A tryptophan sits in a strand of the target, a YdhG-like domain-containing protein from Syntrophomonas, flanked by an arginine and, a little further along, a histidine. The starting design, a 94-residue minibinder, paired its first strand with this stretch. All structures and binding verdicts here came from computation, and none from experiment.

Target: MVVNRLQNSLEELKSILEQYPEKDGEEYLRFCDNQILRINPEIKIRWARIYGSRWAHLLGNFDDIALKPLRIKLNNNYGILIDNSNSLPPADLQQLIAILKECFEDGPLSGTRDS

Starting binder: GEPKPVVYYPLDEDILLPVFVEEDENGELYANIQIPVEMPDGSKKVIELDVPLKEIKGKSKKAKEKILKNPQIIFDFLDKREEELKEIVKEALQ

Predicted structure:
């Protein structure tokens, strides 16, 4: 049986991201960015603050930026851009996105605070 | 360190342009707008547009800090030029 190395790493990533004590603000984004890059240093990911329909840069990679990056809203306050989504295995990318959306999920209480 | 964009300016549903705030040799601010283009042979290049920010008040160093703290300033500035930017991007992609 061949074990998918990235699949195991994504399960570990989910656990690490879920255990972080304060999942709020720029420090959490920086933590997530560091953990993702440890698992897949080839991913070209950028993190942004969402102001309604507008996105402002917070952190991330600026090597080989795409004109039409994959844009994923994680919650009302934060989103990601992935510049090399076409060069990543689709199932692994989908699982990474699902993990991040779950970790950044806006609950009824978190989404009502005008953040 | 390396320069970082201030904002991502949307032109269409899926086009986002990174915008940097830079200083020229005289200390005057400009917006550097980058248009990444994939050539037919698979190679990539970046077309750059420099737009002077002369209408933004203050000395360049303090004006840059003000923009970084309040990115809406750049969005307001670029919104006035959105149709021009769309034409430039359209031409670059042909």

Each mutant was compared with the parent, meaning the best design up to that point. Replaced residues always belong to the binder.

The first mutant combined P36W and F75Q. P36, in strand 3, had rested on the target's I65, A66 and L67 loop, and F75, in helix 2, on target R54. The mutant was a far poorer predicted binder. It had no reliable pose, and either replacement could have been responsible.

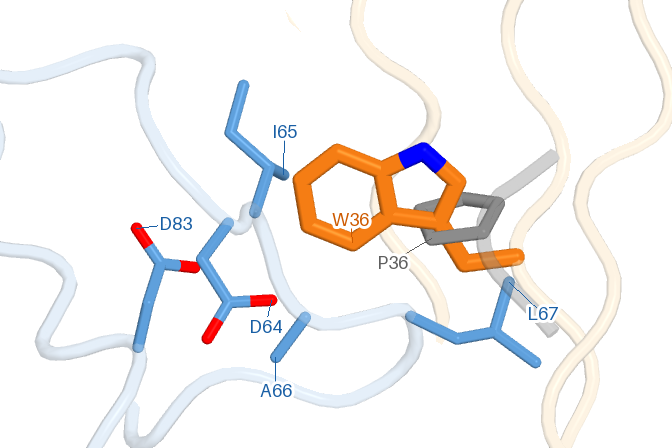
P36W, overlaid on the earlier pose near target I65, A66 and L67, with the old side chain gray, the new one orange and target residues blue. Here and below, any dashes link polar atoms that lie close in one sampled model; some don't hold up in repeat predictions, and the text doesn't count them.

P36V changed only the proline lying against that loop. The predicted effect was strongly negative, and the complex could not be modelled with confidence. Valine is also small and nonpolar, so the ring's shape or its restraint on the backbone may have mattered.

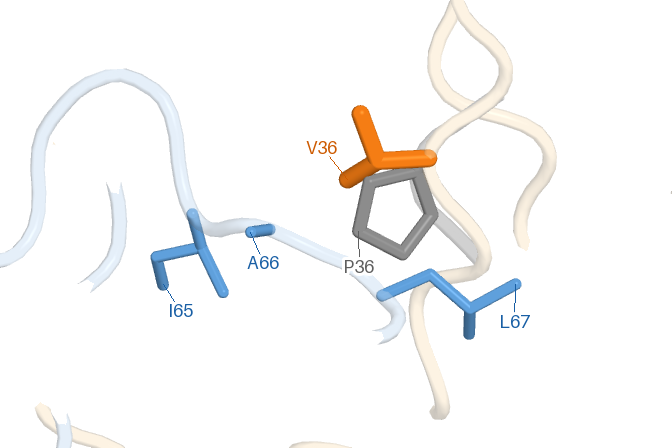
P36V beside target I65, A66 and L67.

V7A and D79N came together. V7, in strand 1, had only grazed target W55, A56 and H57, while D79, in helix 2, had formed a salt bridge with target R54. The pair was expected to hurt badly. No dependable pose emerged, and the lost charge could not be separated from the trimmed valine as a cause.

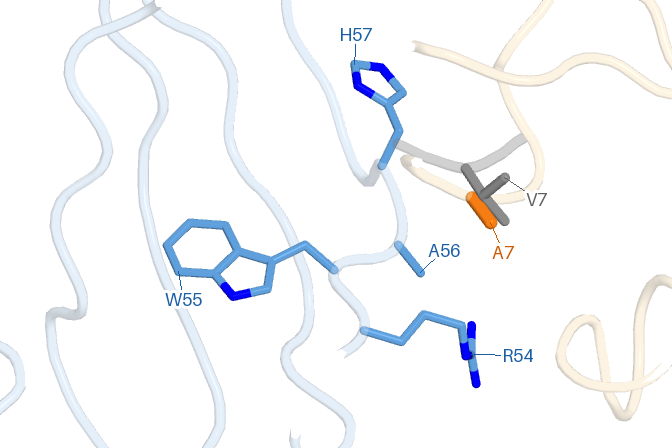
V7A with target R54, W55, A56 and H57.

Another pair was Y8W and I15Y. Y8 had lain against target R46, A48, W55, H57 and L81, hydrogen bonding to H57 and, backbone to backbone, to W55. I15, in strand 2, had touched target L67 and K68. This mutant underperformed severely in silico. Its placement was uncertain, and either larger side chain might have crowded the interface.

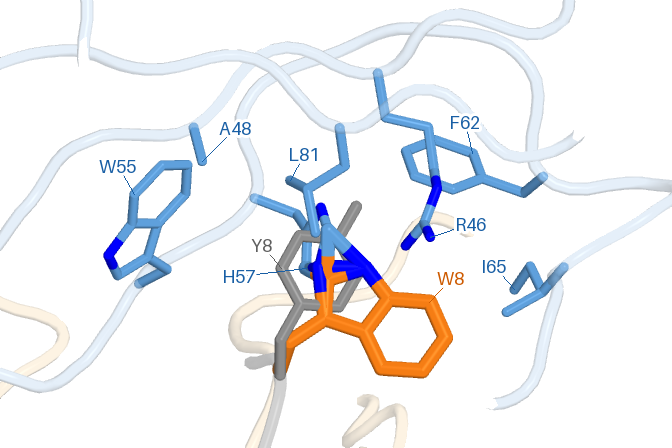
Y8W among target R46, A48, W55, H57 and L81.

F75Q was then made alone, replacing the ring that leaned on target R54. It was expected to reduce affinity sharply. With no trustworthy pose, it showed that this replacement sufficed for a loss like the first mutant's. An aromatic face can stack on arginine, and a flexible amide probably made a weak substitute.

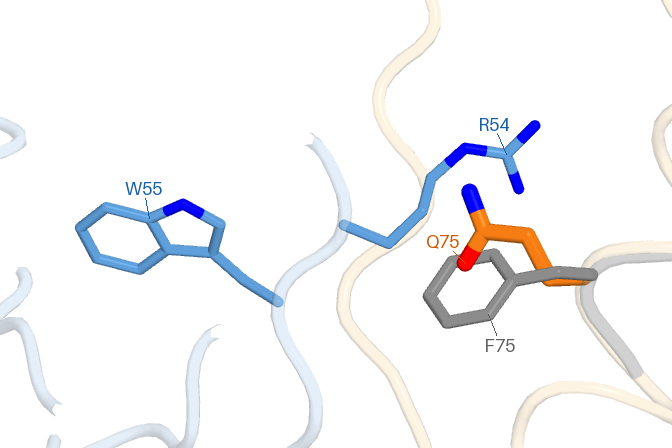
F75Q, overlaid on the earlier pose, with target R54 and W55.

P3V and V21A altered a strand 1 proline that brushed target F62 and a strand 2 valine with no consistent target contact. The result was a better predicted binder and became the parent. Neither new residue held on to the target. Elsewhere, binder Y8 gained contact with target A56, and binder L93 left target L67. These shifts did not explain the gain, and neither replacement could be credited alone.

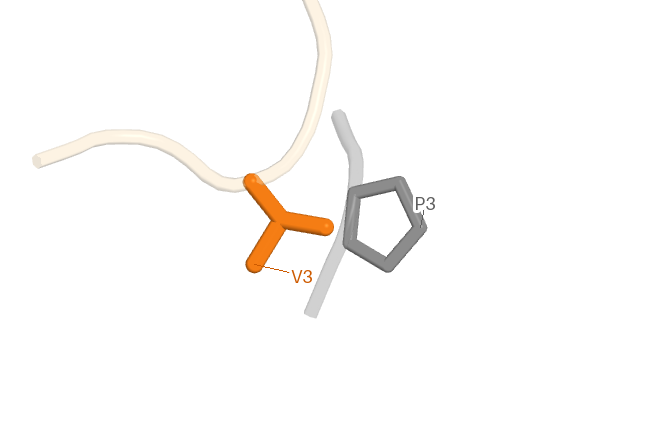
P3V, with the old binder overlaid on the new pose and no target residue close enough to draw.

F20P replaced a strand 2 phenylalanine that lay against target F62. The predicted effect was negative and large. No convincing pose was found. Proline both removes the aromatic contact and lacks the backbone NH used in strand pairing, so the interface or the fold could have suffered.

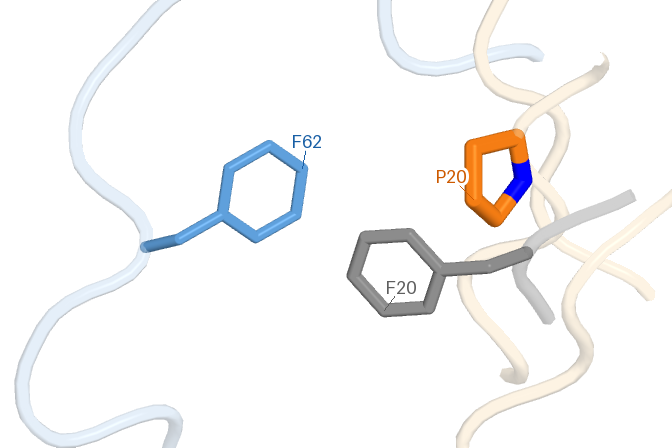
F20P next to target F62.

L16Q changed the strand 2 leucine touching target R71 and L81. It was a much poorer predicted binder, without a settled position on the target. A polar amide likely suited the nonpolar surface of L81 and the arginine's aliphatic stem less well.

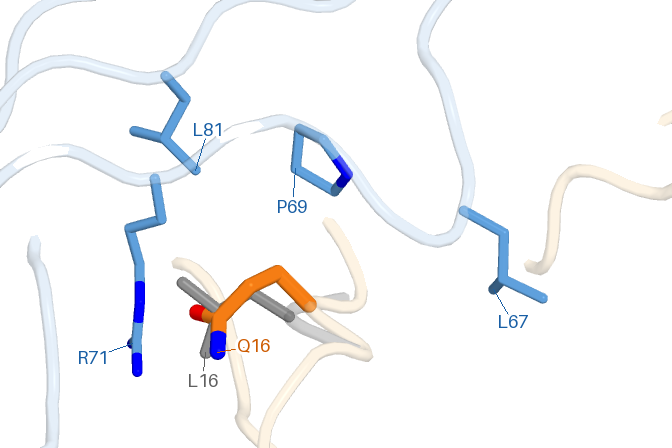
L16Q with target L67, P69, R71 and L81.

I15G removed the side chain that rested on target L67 and K68. This was expected to hurt greatly, and the model gave no firm pose. Glycine offers little packing surface and favors strands much less than isoleucine, so it may have loosened strand 2.

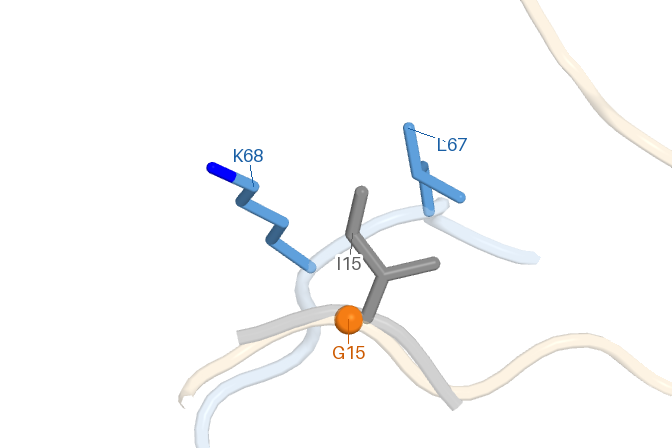
I15G beside target L67 and K68.

F75E put a carboxylate in place of the ring on target R54. The mutant fell far short of the parent in silico and could not be placed reliably. Although glutamate could in principle pair with arginine, it fared like glutamine, suggesting that this position needed a broad nonpolar surface.

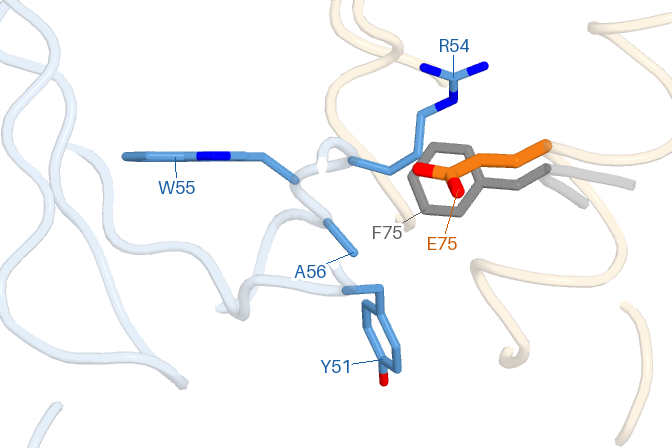
F75E, overlaid on the earlier pose, with target Y51, R54, W55 and A56.

P18N replaced a strand 2 proline in contact with target F62 and I65. It was expected to enhance affinity and was carried forward. N18 kept the I65 contact and hydrogen bonded to target R46, plausibly because its amide oxygen suited the arginine's donors. Binder Y9 and P10 also reached target R54 and S53, respectively, and binder D14 formed a salt bridge with target K68. Binder Y8 lost touch with target A56 and F62, and binder I15 with target L67, so the gain may have reflected a broader resettling.

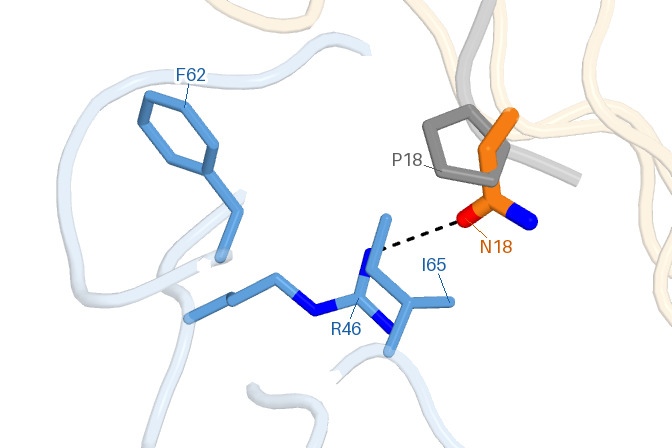
P18N with target R46, F62 and I65.

K44I changed a strand 4 lysine that hydrogen bonded to the backbone of target I65 and lay along L67. The predicted effect was negative. I44 still touched L67, but its side chain could not donate the hydrogen bond, a likely reason for the decline. Binder N18 also lost contact with I65.

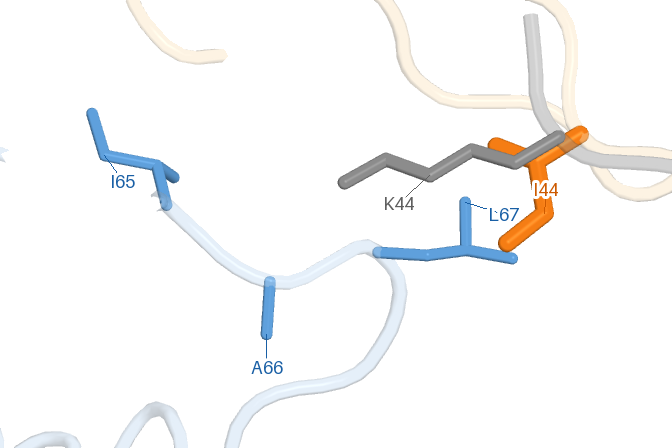
K44I beside target I65, A66 and L67.

D79Q neutralized the salt bridge partner of target R54. This mutant underperformed the parent in silico. Q79 hydrogen bonded to R54 instead, while binder L16 gained contact with target R71 and binder N18 left target I65. A neutral amide apparently did not make up for the charge pair, consistent with the earlier mutant containing D79N.

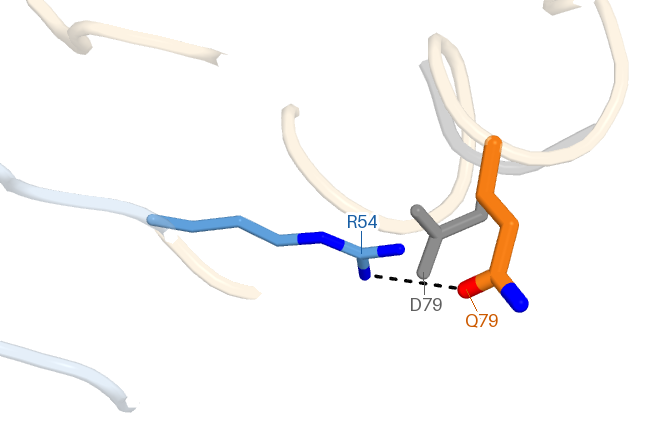
D79Q with target R54.

P5L replaced the strand 1 proline that sat against target H57 and F62. It proved a better predicted binder and took over as parent. L5 itself had no lasting target contact, but binder V6 now packed against H57 and F62, and binder V7 against target A56. Removing the proline may have let the strand settle more closely. Binder N18 lost target I65 here too, so that loss alone was a weak explanation for the two preceding declines.

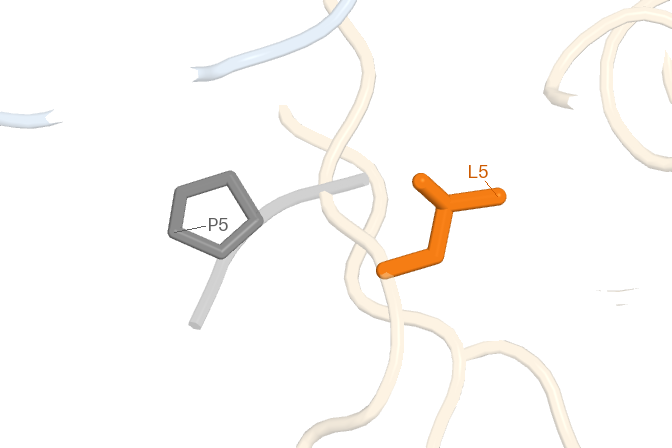
P5L, with the old binder overlaid on the new pose and no target residue near enough to draw.

L68M changed a helix 1 leucine that made no regular contact with the target. The predicted effect was about neutral, and the parent was retained. M68 also stayed clear of the target, though binder N18 regained target I65. A similar hydrophobic side chain away from the interface probably changed little.

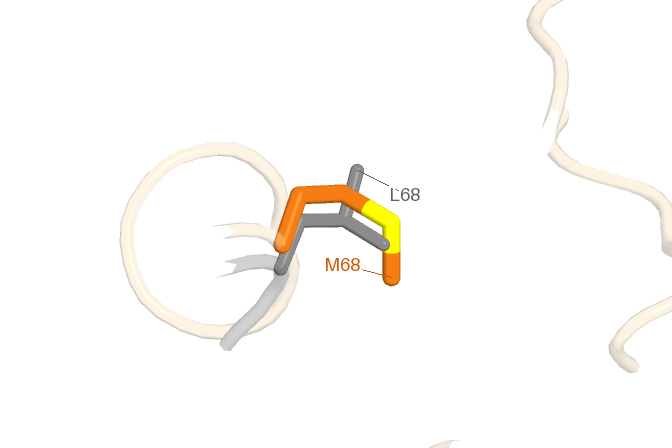
L68M, with no target residue close enough to draw.

Y8L replaced the tyrosine that hydrogen bonded to target R46 and H57 and nestled among R46, A48, W55, H57 and L81. It was expected to reduce affinity greatly. L8 kept the backbone bond to W55 and still touched W55, H57 and L81, but it lost R46, A48 and the hydrogen bond to H57. Binder L16 left target R71 and binder F75 left target W55, while binder N18 regained target I65. Leucine presumably lacked both the ring's reach and the hydroxyl needed for the polar partners.

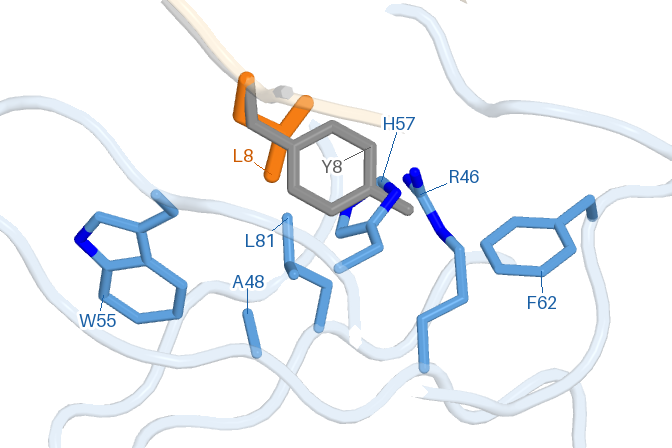
Y8L among target R46, A48, W55, H57 and L81.

The best design overall carried P3V, P5L, P18N and V21A. It was a far better predicted binder than the start, with a confidently modelled interface.

Final binder: GEVKLVVYYPLDEDILLNVFAEEDENGELYANIQIPVEMPDGSKKVIELDVPLKEIKGKSKKAKEKILKNPQIIFDFLDKREEELKEIVKEALQ

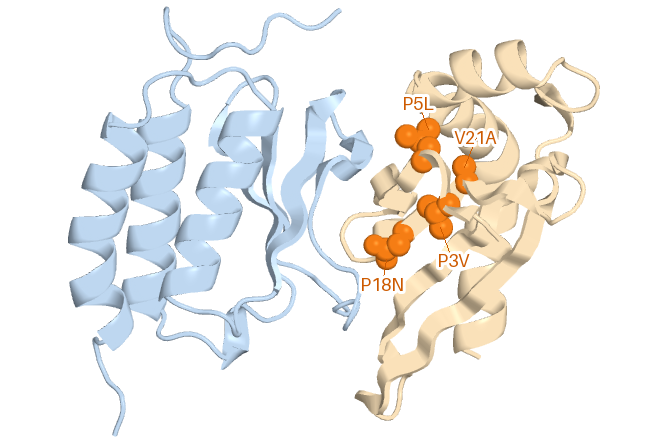
The final complex, with the target pale blue, the binder pale orange and side chains that differ from the start as orange spheres.

The predictions favored a binder strand pairing through the backbones of V6 and Y8 with target H57 and W55. Tyrosine at position 8 supplied both a ring for packing and hydrogen bonds to target R46 and H57, while asparagine at 18 gave R46 another partner. Target R54 was best served by an aromatic F75, which also covered target Y51 and W55, together with a negatively charged D79. Binder D14 paired with target K68, though it was never varied.

Around this center, the models preferred nonpolar side chains: F20 against target F62, L16 against target R71, P36 against target L67, and isoleucine at 15. Lysine did better than isoleucine at 44. They disfavored leucine at 8, the polar replacements tried at 16 and 75, a neutral amide at 79, and glycine at 15. Proline depended on position: the predictions favored replacing it at 5 and 18, keeping it at 36, and avoiding it at 20.